Scientist: The target is a bacterial chorismate mutase.

Target sequence: MIAAIRGAITIEANNEEDIKLATIELVDTIYKENNLVSEEIISLIFSVTKDITAANPAKFFRENFATDIPLFCVQEAEMEKAIPLCIRVIIHCEKTKKQTKHIYLRRAMELRPDLK

Starting minibinder: DFFDRRFRELEESPSPAMRALARLMRRAFREHGLSDDRDLISLFYRFLARVMRGDRAKAERFMRQIREGLRRALGEGVLEEEVEEVLRRVREGQ

Colleague: Every structure and binding change here is a computational model's prediction, with nothing measured.

Scientist: What does S42E do? The binder's S42, in helix 3, hydrogen-bonds to target E25 and R106.

Colleague: Predicted binding is greatly reduced, and the model finds no reliable binding position. Glutamate is probably too long for this spot, and it would bring negative charge up against E25.

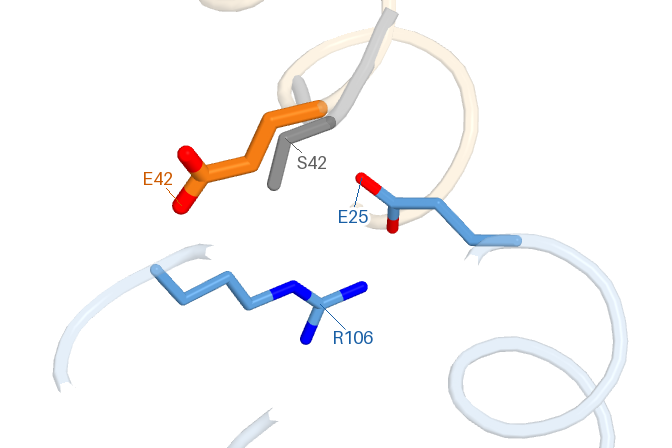
S42E beside target E25 and R106, with the old side chain gray, the new one orange and target residues blue. These views use one predicted model apiece and draw its polar contacts as dashes; the text goes by what most predictions agree on, which may be fewer bonds.

Scientist: And D36E? This loop aspartate forms a salt bridge with target K32 and lies near the like-charged E33.

Colleague: Predicted binding is essentially unchanged. Glutamate keeps the bridge and the unfavorable neighbor, so the loop seems to tolerate either length.

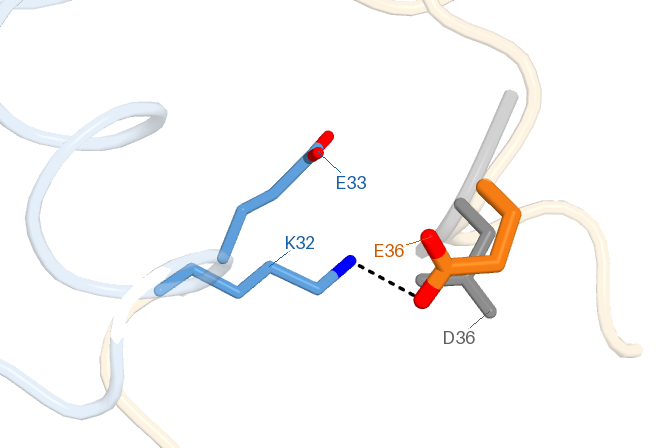
D36E with target K32 and E33.

Scientist: Take R5I with L48I. In helix 1, R5 hydrogen-bonds to the target backbone at E63 and N64 and rests against N64. L48, in helix 3, touches target L21.

Colleague: The mutant is about level by the score. I48 still meets L21, while I5 has no lasting contact. R5's bonds look dispensable, though the edits could offset each other.

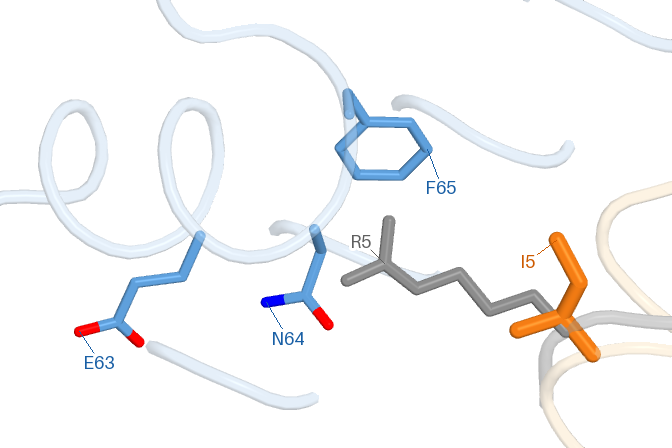
R5I with target E63, N64 and F65.

Scientist: What about R53W? That helix 3 arginine lies against target N15 and E17, forming a salt bridge with E17.

Colleague: Predicted affinity is lower. Tryptophan retains only the N15 contact, and a neutral ring presumably cannot replace the charge pairing with E17.

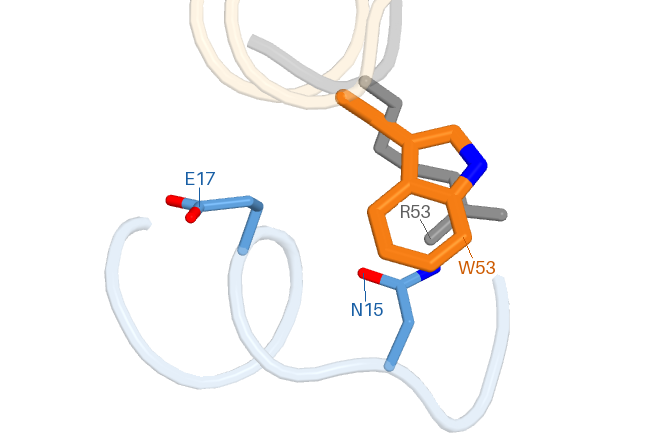
R53W with target N15 and E17.

Scientist: How does A49Q fare? This helix 3 alanine nestles against target D18 and L21.

Colleague: It comes out far behind in the prediction, with no dependable arrangement of the complex. The helix likely sits too close to the target here to fit glutamine.

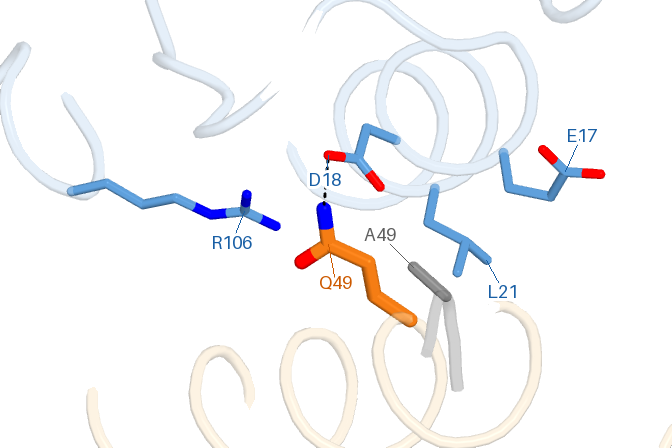
A49Q with target E17, D18, L21 and R106.

Scientist: Consider F3Y with E81D. F3, in helix 1, leans on target K32, and E81, in helix 5, has no consistent target contact.

Colleague: The predicted effect is positive, so this mutant becomes the parent sequence. Y3 still leans on K32, D81 stays off the interface, and binder R5 loses its hold on N64. Those contacts don't explain the gain, and neither edit can be credited alone.

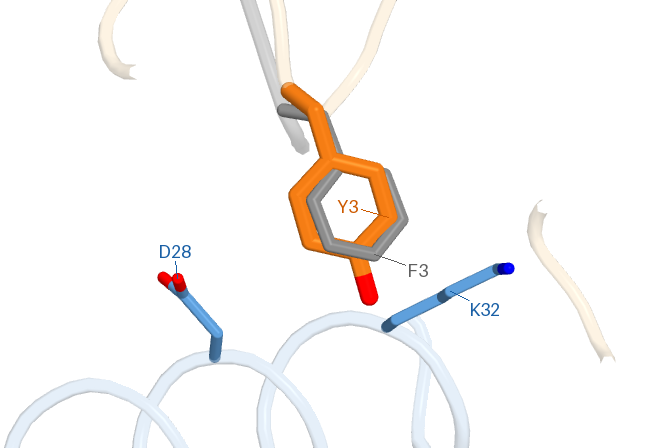
F3Y with target D28 and K32.

Scientist: What of S35Q with Y45N? The loop residue S35 hydrogen-bonds through its backbone to target K32. Y45, in helix 3, covers target L21, I24 and E25 and hydrogen-bonds to D28.

Colleague: That mutant is far inferior by the score, and its placement is uncertain. I suspect the missing ring, since asparagine is too small and polar to cover that patch, but S35Q may contribute.

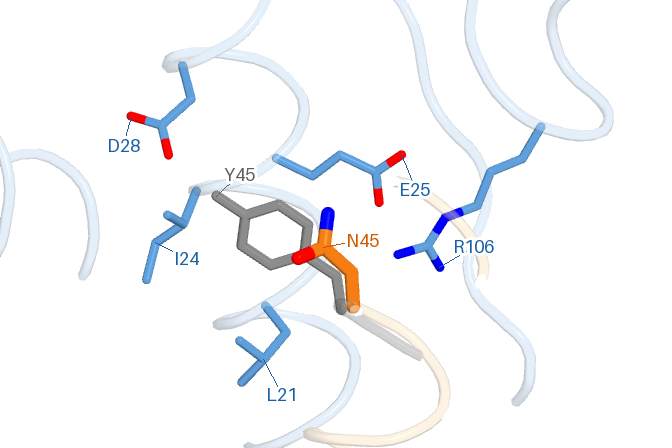
Y45N, superimposed on the parent's pose, with target L21, I24, E25, D28 and R106.

Scientist: And R6M? In helix 1, R6 touches target I24 and makes a salt bridge with D28.

Colleague: Predicted affinity is much lower, and no convincing complex emerges. Methionine is long and flexible too, but uncharged, which suggests that the pairing with D28 anchors this helix.

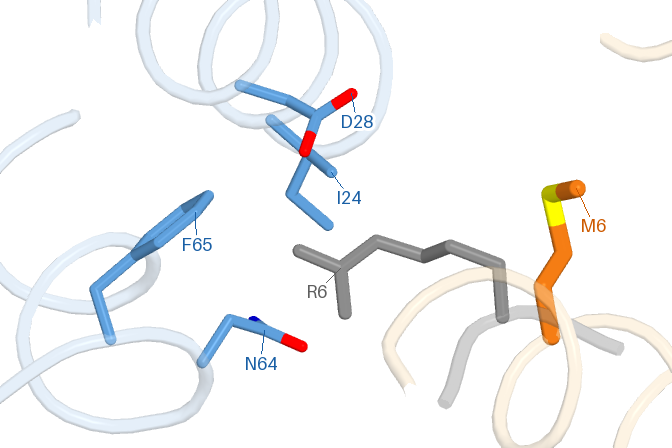
R6M with target I24, D28, N64 and F65.

Scientist: What happens with M18E? The binder's M18, in helix 2, makes no regular contact with the target.

Colleague: It comes out ahead in the prediction and joins F3Y and E81D in the parent sequence. E18 also stays clear of the target, although binder M52 now reaches target K20. Any benefit is probably indirect, and the contacts leave the cause open.

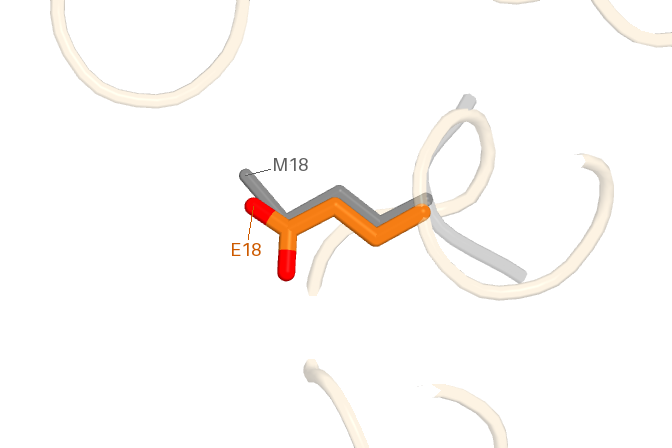
M18E, with no target residue close enough to be drawn.

Scientist: Suppose we pair Y45F with M52W. Y45 has its nonpolar patch and its bond to target D28, while M52, also in helix 3, touches target E17, K20 and L21.

Colleague: The predicted effect is strongly negative. Both new rings keep the old packing partners, but the bond to D28 disappears, and binder A49 loses L21. The missing hydroxyl could be responsible, or tryptophan's bulk could be nudging the helix away.

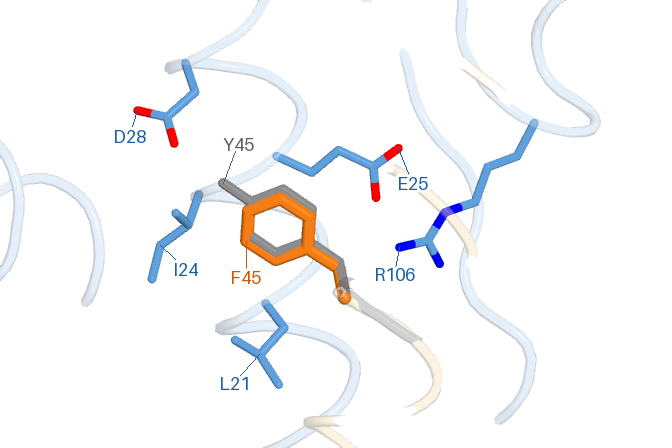
Y45F with target L21, I24, E25, D28 and R106.

Scientist: Then Y45L alone, replacing the ring that spans target L21, I24 and E25 and bonds to D28?

Colleague: Predicted binding is sharply reduced, and the model cannot place the binder with confidence. Hydrophobicity alone is evidently insufficient. Every replacement tried here lacks tyrosine's pairing of a broad ring with a hydroxyl, so that combination probably matters.

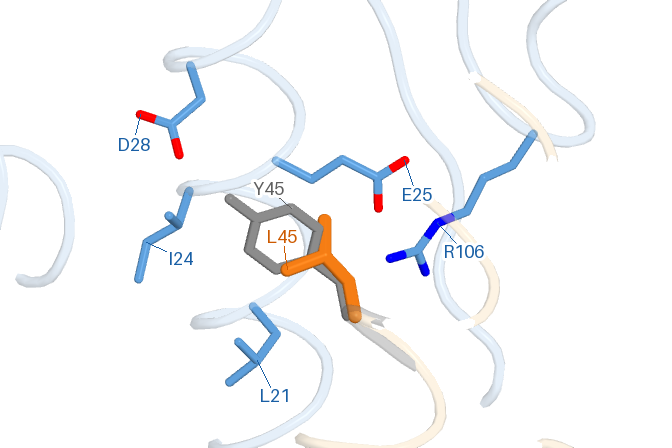
Y45L, superimposed on the parent's pose, with target L21, I24, E25, D28 and R106.

Scientist: How about R50A? R50, in helix 3, has a salt bridge with target D18.

Colleague: Predicted affinity stays about the same, and the parent sequence keeps R50. A50 has no stable contact, but binder R53 gives up N15 and bridges to D18, while A49 shifts from E17 to D18. The neighbors appear to compensate.

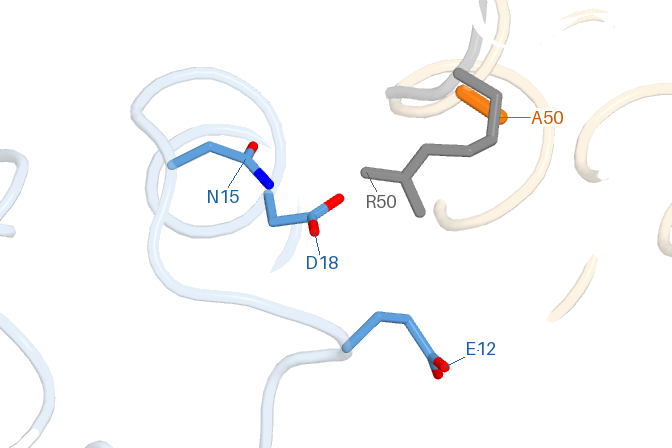
R50A with target E12, N15 and D18.

Scientist: And R46W with R50N? R46, in helix 3, rests against target E12 and R106, attracted to the former and repelled by the latter. R50 pairs with D18.

Colleague: This mutant is inferior by the score. W46 touches both residues, but its salt bridge to E12 becomes a hydrogen bond, and binder S42 loses its bond to R106. N50 disengages, while binder R53 again picks up D18 and also hydrogen-bonds to N15. Since R50A is tolerated, R46W is the likelier cause, though it isn't tested alone.

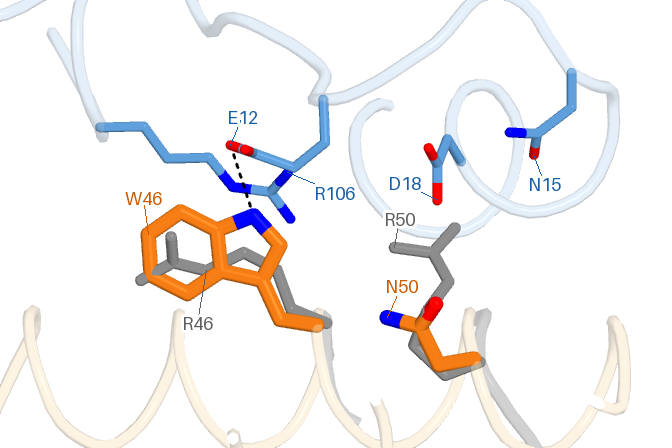
R46W and R50N with target E12, N15, D18 and R106.

Scientist: What does A49G do? In the current parent sequence, A49 touches target E17 and L21.

Colleague: Predicted affinity is far lower. Glycine only grazes L21. Removing the methyl group probably leaves a gap, and glycine also tends to loosen helices.

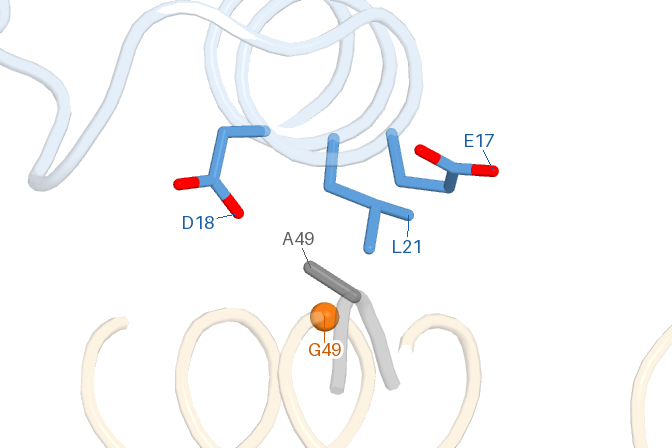
A49G with target E17, D18 and L21.

Scientist: And A49V, at that same spot against target E17 and L21?

Colleague: It falls far behind in the prediction. V49 makes no persistent contact, and binder R46, L48 and M52 lose their packing against target E12, L21 and K20, respectively. The branched side chain may dislodge the helix. Taken with glutamine and glycine, this suggests a space fitted to alanine.

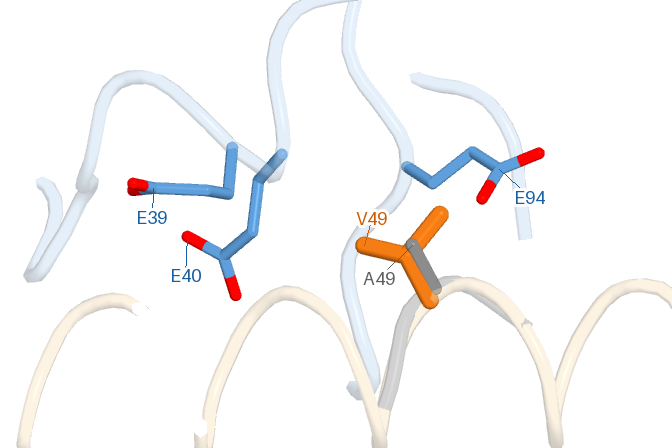
A49V, with the parent binder superimposed on the new pose, beside target E39, E40 and E94.

Scientist: What about F2Y? F2, in helix 1, sits against target D28, Y31 and K32.

Colleague: Predicted binding is improved, and the edit enters the parent sequence. Y2 keeps those contacts and adds a hydrogen bond to D28. Binder R6 gains packing against D28 and F65 and a bond to the N64 backbone, although M52 loses K20. The hydroxyl plausibly secures helix 1 without sacrificing the ring's fit.

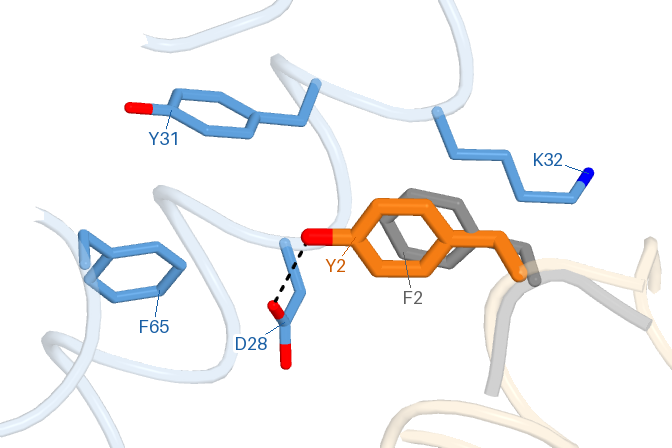
F2Y with target D28, Y31, K32 and F65.

Scientist: Which design is best overall?

Colleague: The one carrying F2Y, F3Y, M18E and E81D. It is far superior to the start by the score, and its interface is predicted with confidence.

Final sequence: DYYDRRFRELEESPSPAERALARLMRRAFREHGLSDDRDLISLFYRFLARVMRGDRAKAERFMRQIREGLRRALGEGVLEDEVEEVLRRVREGQ

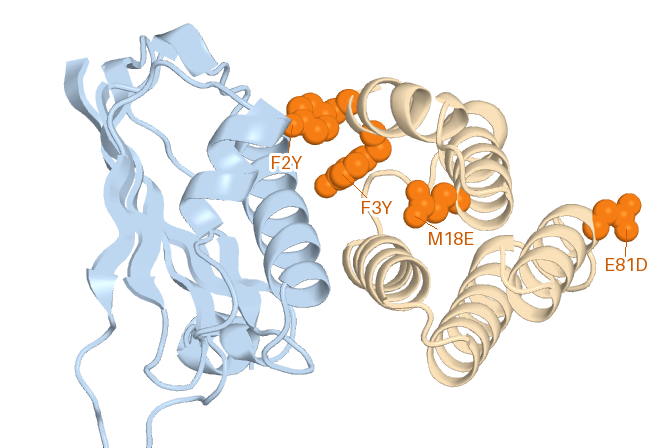
The final complex, with the target pale blue, the binder pale orange and side chains that differ from the start as orange spheres.

Scientist: So what does this target want from a binder?

Colleague: The predictions favor surrounding target D28 with a positive charge at binder position 6 and tyrosine hydroxyls at 2 and 45. The rings at 2 and 3 rest on target K32, and Y45 covers L21 and I24. Around L21, they favor alanine at 49, with nonpolar neighbors at 48 and 52. A small polar serine suits 42, beside target E25 and R106. Arginine suits 53, facing target E17, and probably 46, facing E12. Positions 36 and 50, and apparently 5 and 48, are more forgiving.

They argue against glutamate at 42, against growing or shrinking A49, against giving up tyrosine at 45, and against removing the positive charges at 6 and 53 that meet the target's acidic surface.